Design review of an antibody Fv against ion transport peptide-like from Araneoidea

The target was ion transport peptide-like from Araneoidea, possibly a single domain of it: MLYRAVLVFMMALQIVSCDPWEDKFESVGCKGKYDKYKMAHLERICDECYELYKEQDIHLDCRSHCFGSGTFFKCMESVALSELRKQQVLHSWDILRRVN

The starting antibody Fv, with each chain numbered sequentially, was: VH: EVQLQQSGPELVQPGASVKISCKTSGYSFFVKTFHWVKQSHGKSLEWIGGINELKGKTSYKQSFKDKATLTVDKSSSTAYMELNSLTSEDSAVYYCATASFTYWGQGTLVTVSA VL: DILLTQSPAILSVSPGERVSFSCRASQSVNSMYHWFQQRINGSPRLLIEYGSTRASGIPSRFSGSGSGTDFTLTINSVESEDIADYYCQQGLFTPYTFGSGTKLEIK

Predicted structure:
């Protein structure tokens, strides 16, 4: 009885998230340097892409493999970023993905 | 599977215009962006321009800005490229392709006879 | 415009050999570079997208690797059906550009 209650309590503590953005970073498979503003920047690309196409699959596909799927880059093309914005997005993309 | 079917070959006189069609079939939400590519005999591929059906936005390589006009018919999922004022230098195979050049049409041969 | 330089212009190999195609960009294109195959009288066919991801239906003998300026397509064991022209392409900045191509011949 006590052993099972302790295990349940420990499991409950492990599932409590401290930072929703860091949870997203991990859940989409990013392994670089966590930065919540860079995460939000890339998420915005995926959100704008969804608003253009209204396809439910975009939500998952755009974010998969730490924004490393073909869908993310097709979304960048579709939201018509300026050249400067593209460089900024790719900088954020590299930081979130780069493993040292 | 997405497929792109282009209109047939064109044999035309100098100074004429030609309009090439590219009809998509199959499902993918990225088939709403079309690119056009020129391939002259024995040469590499050259991007002409692209059109996004959803935004209605076109983009052209500078050298094709006065040569090519891109349109799309949303109801039939068909993209079009019109080439005007044809010269022998416009003789080539022309391809349509989807976003990021993932799927390609079979090509349309345009021959401008002297 | 971003210039893509492919070398060599012609690769001549025997069946079963490993072959590598080289492409170099005049500036970084990050992972926005792709490889296409074009058989005689055929349309371009996407082989490798975004640097290293094989397109649907592409045999595992094809692989891509590299950096944002220096990228390689590799066929691990060449087959006779691989006779074709091979092009690299960048899709990051307009105008989108293709390399001059490398012709693969089988001895």
């Amino acid at each position: 009885m006590l052993y099972r209650a302790v295990l349940v309590f420990m499991m409950a503590l492990q599932i409590v998230s401290c930072d929703p953005w860091e949870d997203k970073f991990e859940s989409v498979g990013c392994k670089g340097k966590y930065d919540k503003y860079k995460m939000a920047h890339l998420e915005r690309i995926c959100d704008e892409c969804y608003e253009l196409y209204k396809e439910q699959d975009i939500h998952l596909d755009c974010r998969s493999h730490c924004f490393g799927s073909g869908t993310f880059f097709k979304c960048m093309e579709s939201v018509a970023l300026s050249e400067l914005r593209k460089q900024q997005v790719l900088h954020s993309w590299d930081i979130l993905r780069r493993v040292n | 599977e997405v497929q792109l079917q282009q209109s047939g070959p064109e044999l035309v006189q100098p100074g004429a215009s030609v309009k090439i069609s590219c009809k998509t079939s199959g499902y993918s939400f990225f088939v709403k962006t079309f690119h056009w590519v020129k391939q002259s005999h024995g040469k590499s591929l050259e991007w002409i321009g692209g059109i996004n059906e959803l935004k209605g936005k076109t983009s052209y390589k500078q050298s094709f800005k006065d040569k090519a006009t891109l349109t799309v018919d949303k109801s039939s999922s068909t993209a079009y490229m019109e080439l005007n004022s044809l010269t022998s230098e416009d003789s080539a195979v022309y391809y349509c392709a989807t976003a990021s050049f993932t799927y390609w049409g079979q090509g349309t041969l345009v021959t401008v006879s002297a | 415009d971003i210039l893509l330089t492919q070398s060599p212009a012609i690769l001549s190999v025997s069946p079963g050999e490993r072959v590598s195609f080289s492409c170099r960009a005049s500036q970084s294109v990050n992972s926005m570079y792709h490889w296409f195959q074009q058989r005689i009288n055929g349309s371009p066919r996407l082989l490798i997208e975004y640097g290293s991801t094989r397109a649907s239906g592409i045999p595992s003998r094809f692989s891509g690797s590299g950096s944002g300026t220096d990228f390689t397509l590799t066929i691990n064991s060449v087959e006779s059906e691989d006779i074709a022209d091979y092009y690299c392409q960048q899709g990051l900045f307009t105008p989108y550009t293709f390399g001059s191509g490398t012709k693969l011949e089988i001895k």

All structures and outcomes here are model predictions, and experiments might show different effects on binding.

The first design changed heavy phenylalanine 30 to isoleucine and heavy leucine 54 to phenylalanine, and ranked lower than the starting reference. In CDR-H1, Phe30 had packed against target Tyr53, Thr71 and Lys74, while Leu54 in CDR-H2 lay on target Leu52 and Tyr53. The mutant could not be placed reliably, so either change in hydrophobic shape might have been responsible.

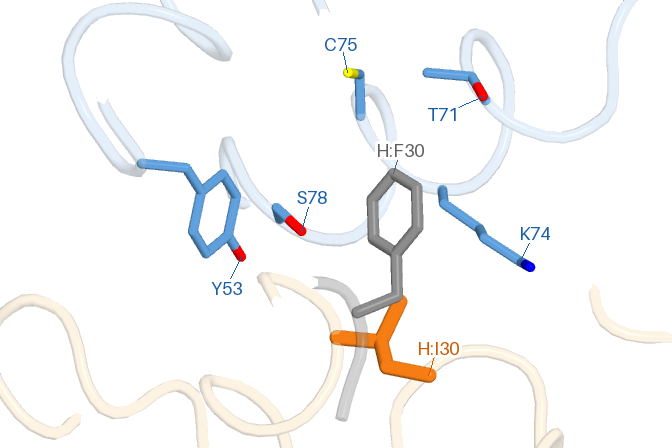
Heavy phenylalanine 30 to isoleucine near target Tyr53, Thr71 and Lys74, with the old side chain gray, the new one orange and target residues blue. The close-ups each come from a single predicted structure, whose polar contacts are dashed; the text follows the consensus of the predictions, so the two can differ.

Combining heavy leucine 54 to isoleucine with light tyrosine 50 to glutamine also gave a lower rank. The ring of Tyr50 in CDR-L2 had covered target Gly70 and Phe73, a surface that a flexible amide would probably fit less well. With the binding mode uncertain, this could not be separated from the altered branching at heavy 54.

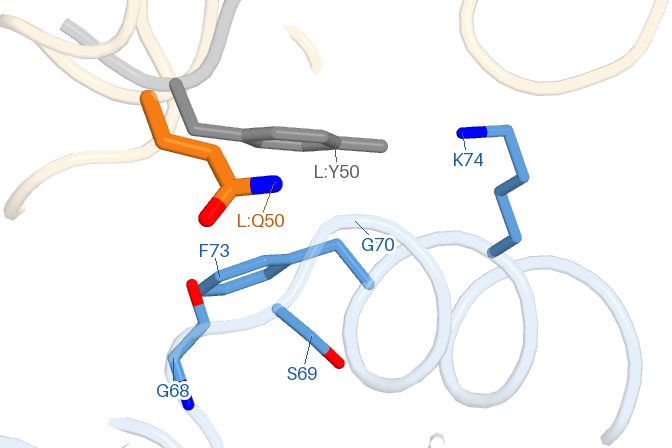
Light tyrosine 50 to glutamine near target Gly70 and Phe73.

With light serine 31 to alanine and light phenylalanine 93 to leucine, the rank was essentially unchanged. Ala31 rested against target Trp93, which serine had only grazed, and heavy Thr33 gained contact with target Glu77. In CDR-L3, however, Leu93 kept little of the phenylalanine's packing on target Glu83 and Gln87. The gains and losses may have canceled, and neither mutation was kept.

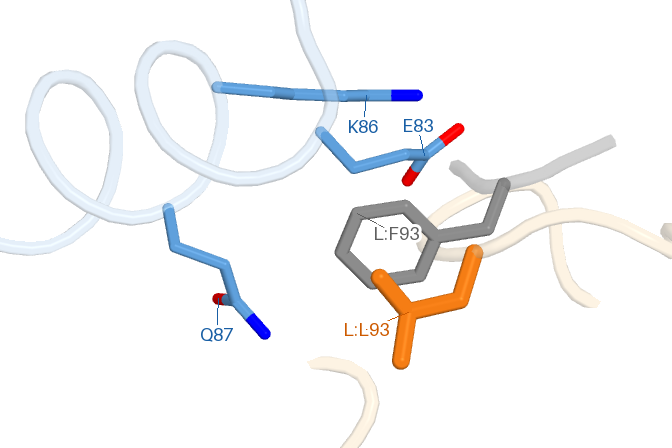
Light phenylalanine 93 to leucine near target Glu83, Lys86 and Gln87.

Heavy lysine 55 to glutamate, together with light methionine 32 to arginine, ranked below the reference. Lys55 had lain along target Leu52 and hydrogen-bonded to the backbone of target Val79, and Met32 had contacted target Phe73. No dependable complex emerged. Glutamate cannot donate that hydrogen bond, and arginine brought charge to a nonpolar contact, so both were plausible liabilities.

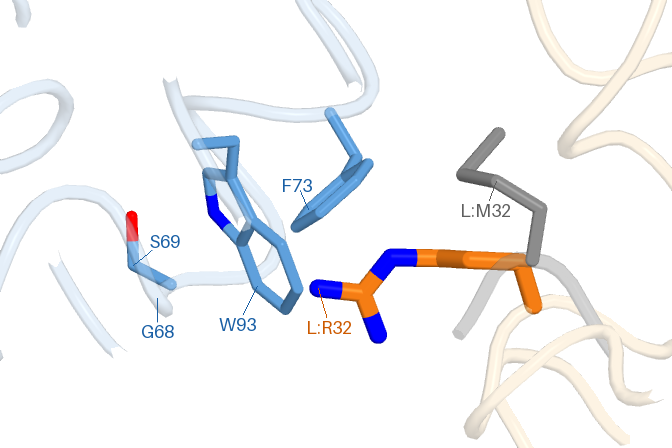
Light methionine 32 to arginine near target Phe73 and Trp93.

On its own, heavy leucine 54 to arginine lowered the rank. The mutation replaced a compact hydrophobic contact on the helix carrying target Leu52 and Tyr53 with a long, charged side chain. Leucine appeared to suit this patch better in the starting background, although the mutant's placement was too uncertain to show why.

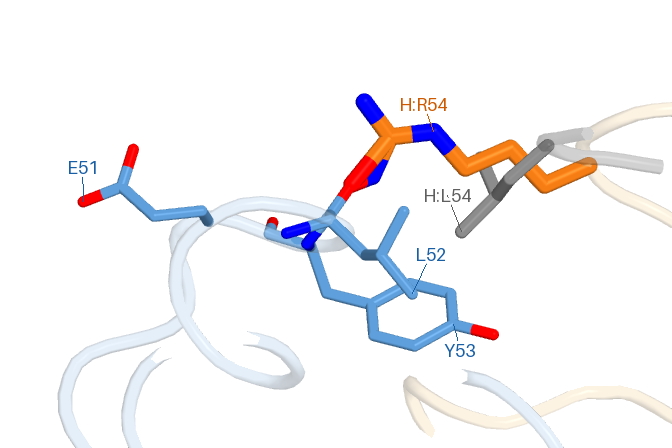
Heavy leucine 54 to arginine near target Glu51, Leu52 and Tyr53.

The next design carried heavy phenylalanine 30 to arginine and light leucine 92 to tyrosine. It ranked lower, with no trustworthy arrangement on the target. Arginine removed the heavy-chain ring and may have been repelled by target Lys74. Leu92 had packed on target Leu90 and hydrogen-bonded through its backbone to target Lys86, an arrangement that a bulkier ring could have disturbed.

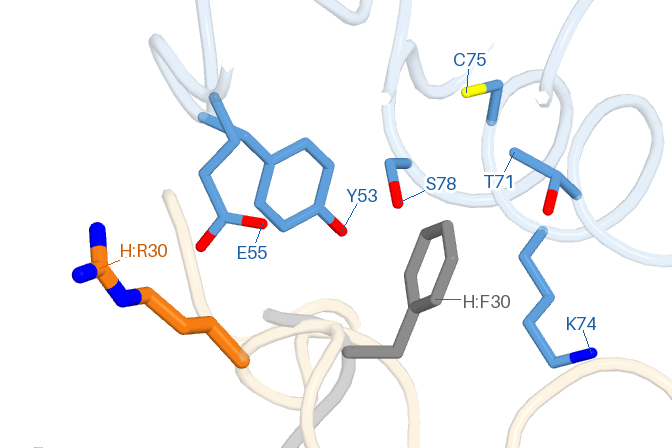
Heavy phenylalanine 30 to arginine near target Tyr53, Thr71 and Lys74.

A lower rank also followed heavy phenylalanine 30 to leucine with light tyrosine 96 to leucine. Tyr96 had only brushed target Glu77, whereas Phe30 was well engaged. The new contacts were unresolved. Isoleucine, arginine and leucine at heavy 30 had now all accompanied losses, suggesting a preference for the ring, although none was tested alone.

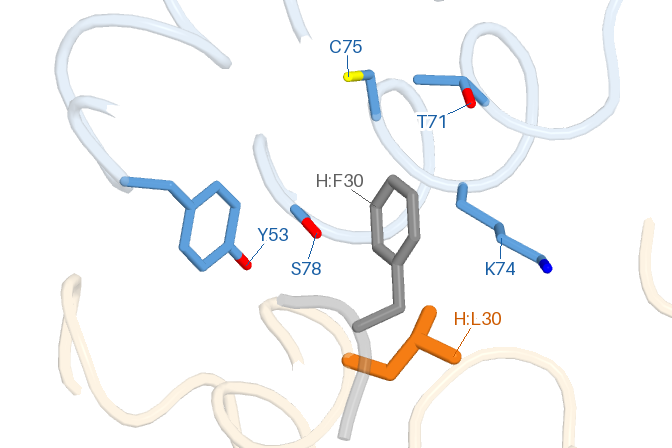
Heavy phenylalanine 30 to leucine near target Tyr53, Thr71 and Lys74.

Changing heavy serine 100 to tyrosine and light leucine 92 to glutamine left the design ranked beneath the reference. Ser100 in CDR-H3 had sat against target Lys74, where a large ring might not fit, and glutamine made the contact with target Leu90 more polar. No reliable structure was available to distinguish these explanations.

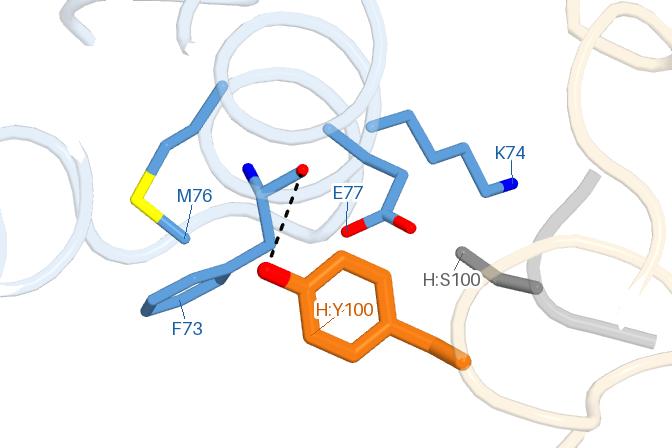
Heavy serine 100 to tyrosine near target Lys74 and Glu77.

Light asparagine 30 to glutamine and light tyrosine 96 to histidine together ranked about level with the reference. Gln30 preserved the contact with target Leu90, and position 96 traded a faint touch on target Glu77 for one on target Lys86. Light Leu92 shifted from target Lys86 and Leu90 to Gln87, light Met32 picked up target Leu90, and light Tyr50 lost target Gly70. The light chain seemed to rearrange without net benefit, and the reference stood.

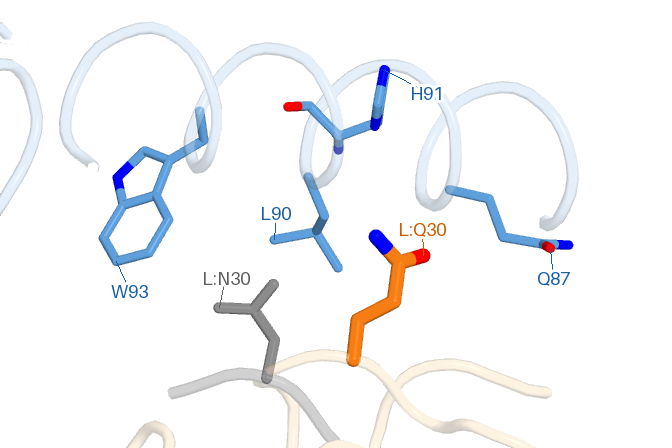
Light asparagine 30 to glutamine near target Gln87, Leu90 and Trp93.

Pairing heavy alanine 99 to tyrosine with light tyrosine 50 to glutamine produced a lower-ranking design. Ala99 had sat just within reach of target Lys74 and Glu77, so tyrosine may have crowded that helix. The ring covering target Phe73 was removed as well, and the poorly defined complex left the cause open.

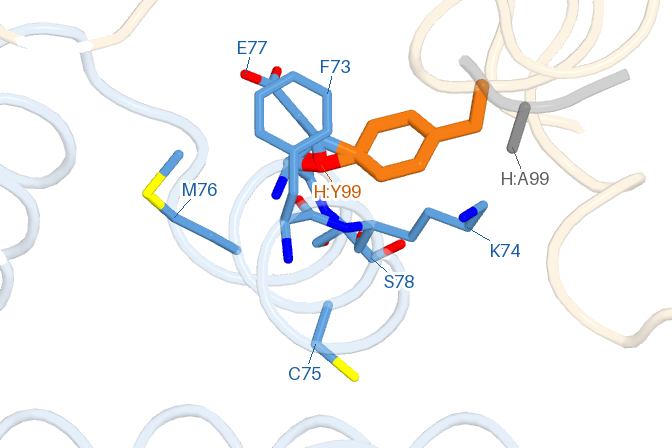
Heavy alanine 99 to tyrosine near target Lys74 and Glu77.

Heavy leucine 54 to arginine returned alongside light methionine 32 to leucine, and the design ranked about the same as the reference. Arg54 packed on target Leu52 and hydrogen-bonded to its backbone, but left target Tyr53. Leu32 maintained the contact with target Phe73, while heavy Tyr27 lost its hydrogen bond to target Glu55. Since arginine alone had ranked lower, Leu32 apparently compensated, though the contacts did not show how. Neither mutation was carried forward.

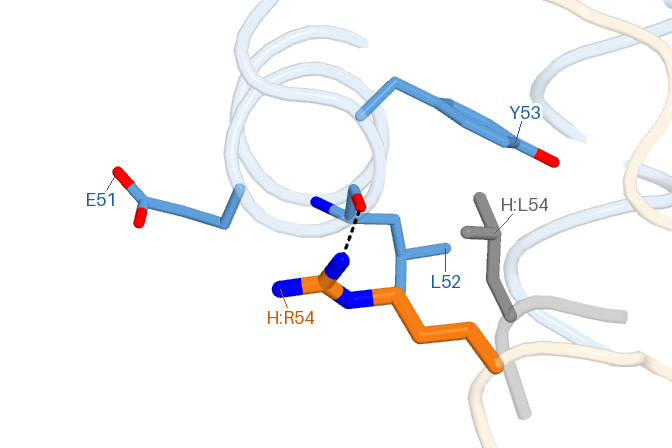
Heavy leucine 54 to arginine near target Leu52 and Tyr53.

The single mutation heavy threonine 102 to tryptophan ranked lower. Thr102 in CDR-H3 had made only marginal contact with target Lys74, and the mutant had no well-defined position on the target. The large indole may have crowded the interface or distorted the loop.

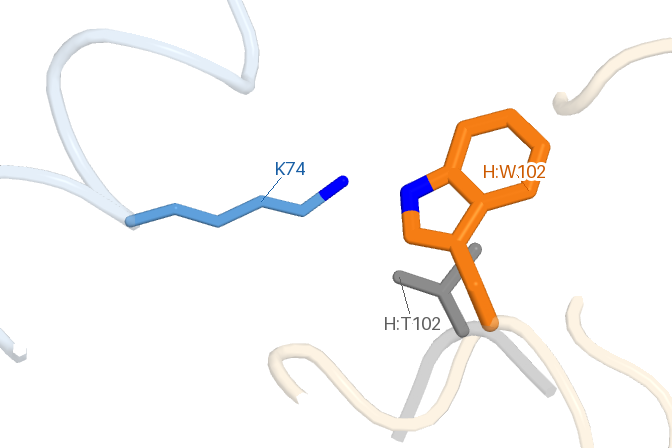
Heavy threonine 102 to tryptophan near target Lys74, with the variant laid onto the earlier design's pose.

When heavy leucine 54 to arginine was combined with heavy serine 100 to threonine, the rank fell. Threonine added a methyl group beside target Lys74, but the resulting contacts could not be established. Because Arg54 had already lowered the rank alone, this said little about threonine.

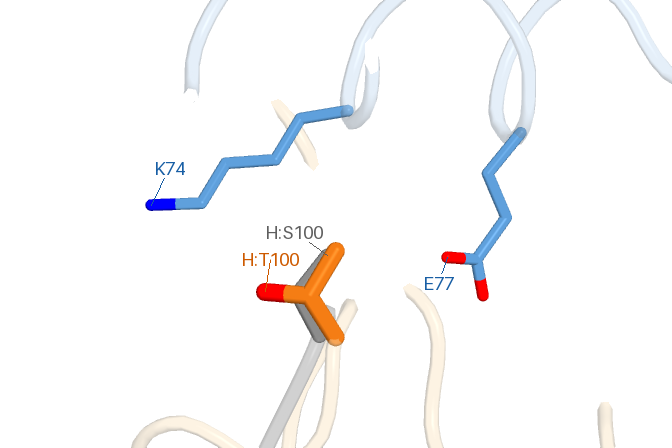
Heavy serine 100 to threonine near target Lys74 and Glu77.

Heavy valine 31 to leucine ranked far higher and became the reference. Neither side chain at this CDR-H1 position touched the target consistently. Elsewhere, heavy Phe30 gained packing on target Cys75, heavy Ala99 on target Lys74, and light Phe93 on target Leu90. The effect was therefore probably indirect, perhaps through leucine supporting a loop shape that seated its neighbors better.

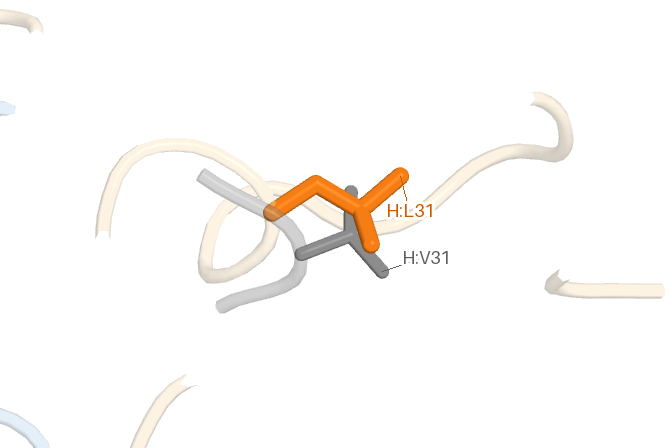
Heavy valine 31 to leucine, with no target residue close enough to be drawn.

On this new reference, heavy alanine 99 to glutamate ranked far lower. Ala99 had packed against target Lys74, which might have offered a salt bridge, but the mutant yielded no credible complex. Crowding, charge burial or repulsion from nearby target Glu77 could explain the loss. Limited room would also fit the earlier tyrosine result.

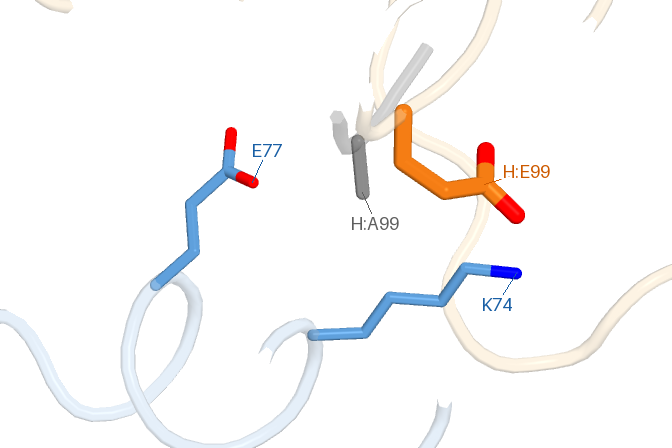
Heavy alanine 99 to glutamate near target Lys74 and Glu77.

Heavy threonine 33 to valine with heavy lysine 57 to glutamine ranked higher, and both were kept in the new reference. Thr33 had hydrogen-bonded to target Tyr53, whereas the similarly shaped Val33 only skimmed target Tyr53, Glu77 and Ser78. Position 57 in CDR-H2 lost its charge and remained at the fringe of target Ala80. The hydrogen bond appeared dispensable, but the contacts did not explain the gain or assign it to either mutation.

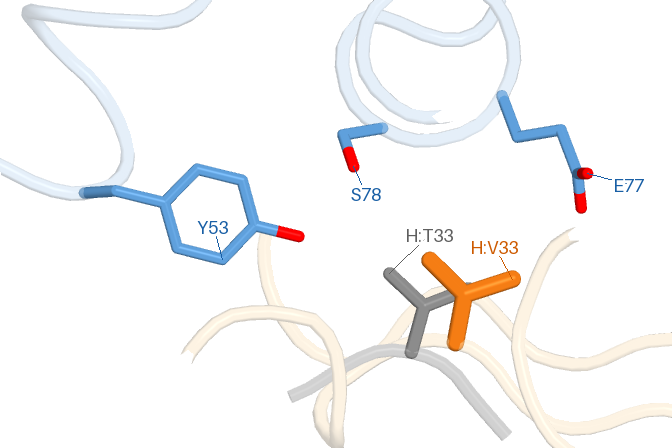
Heavy threonine 33 to valine near target Tyr53, Glu77 and Ser78.

Light asparagine 30 to leucine ranked lower than that reference. Asn30 in CDR-L1 had packed on target Leu90 and Trp93, while leucine contacted target Gln87 and Leu90, and light Met32 also reached Leu90. Heavy Phe29 exchanged target Glu55 for Thr71 and a backbone hydrogen bond to target Tyr53, and heavy Phe30 lost target Tyr53 and Cys75. The local change may have shifted the whole Fv at the heavy chain's expense.

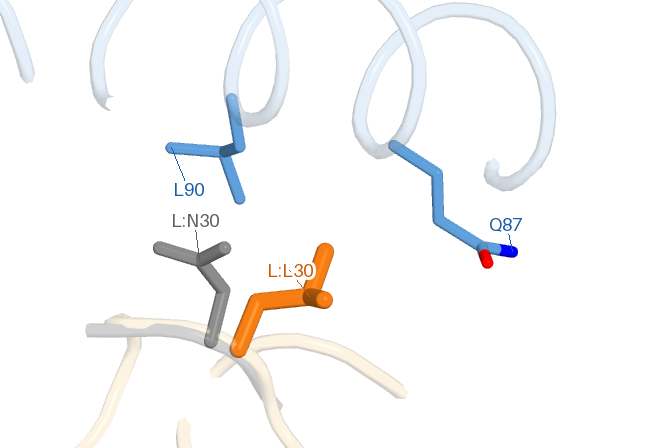
Light asparagine 30 to leucine near target Gln87 and Leu90, with the old binder laid onto the new pose.

The best design thus carried heavy valine 31 to leucine, threonine 33 to valine and lysine 57 to glutamine. It ranked far higher than the start, with a moderately confident predicted interface.

Its sequence was: VH: EVQLQQSGPELVQPGASVKISCKTSGYSFFLKVFHWVKQSHGKSLEWIGGINELKGQTSYKQSFKDKATLTVDKSSSTAYMELNSLTSEDSAVYYCATASFTYWGQGTLVTVSA VL: DILLTQSPAILSVSPGERVSFSCRASQSVNSMYHWFQQRINGSPRLLIEYGSTRASGIPSRFSGSGSGTDFTLTINSVESEDIADYYCQQGLFTPYTFGSGTKLEIK

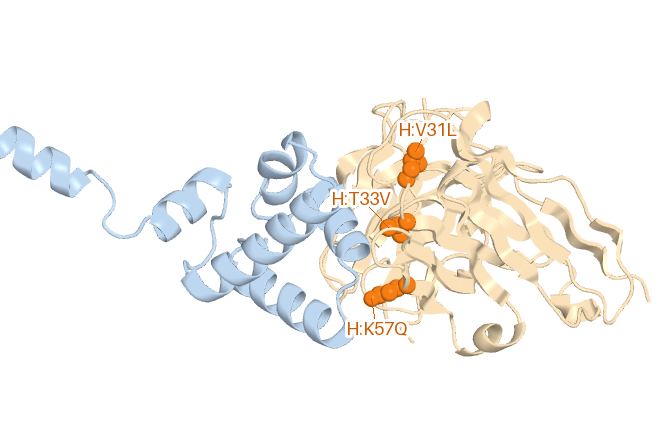
The whole final complex, with the target pale blue, the binder pale orange and side chains that differ from the start as orange spheres.

Overall, the predictions favored hydrophobic cover around target Leu52, Tyr53, Thr71 and Cys75, supplied by heavy Phe29, Phe30 and Leu54. They also favored Leu31 beside those rings, and Val33 with Gln57 as a pair. Against target Lys74, small side chains at heavy 99, 100 and 102 fared best. Target Glu77 took hydrogen bonds from heavy His35 and Ser100 and, through its backbone, from heavy Asn52, while heavy Tyr27 bonded to target Glu55.

On the light chain, the favored arrangement placed aromatic Tyr50 and nonpolar Met32 on target Phe73, an amide at position 30 beside target Leu90, and hydrophobic Leu92 and Phe93 along the same helix, with Thr94 hydrogen-bonded to target Glu83. Many of these preferences rested on paired mutations or modelled contacts alone. The clearest things to avoid, each predicted from a single mutation, were glutamate at heavy 99, tryptophan at heavy 102, leucine at light 30, and arginine at heavy 54 without an accompanying change such as light Leu32.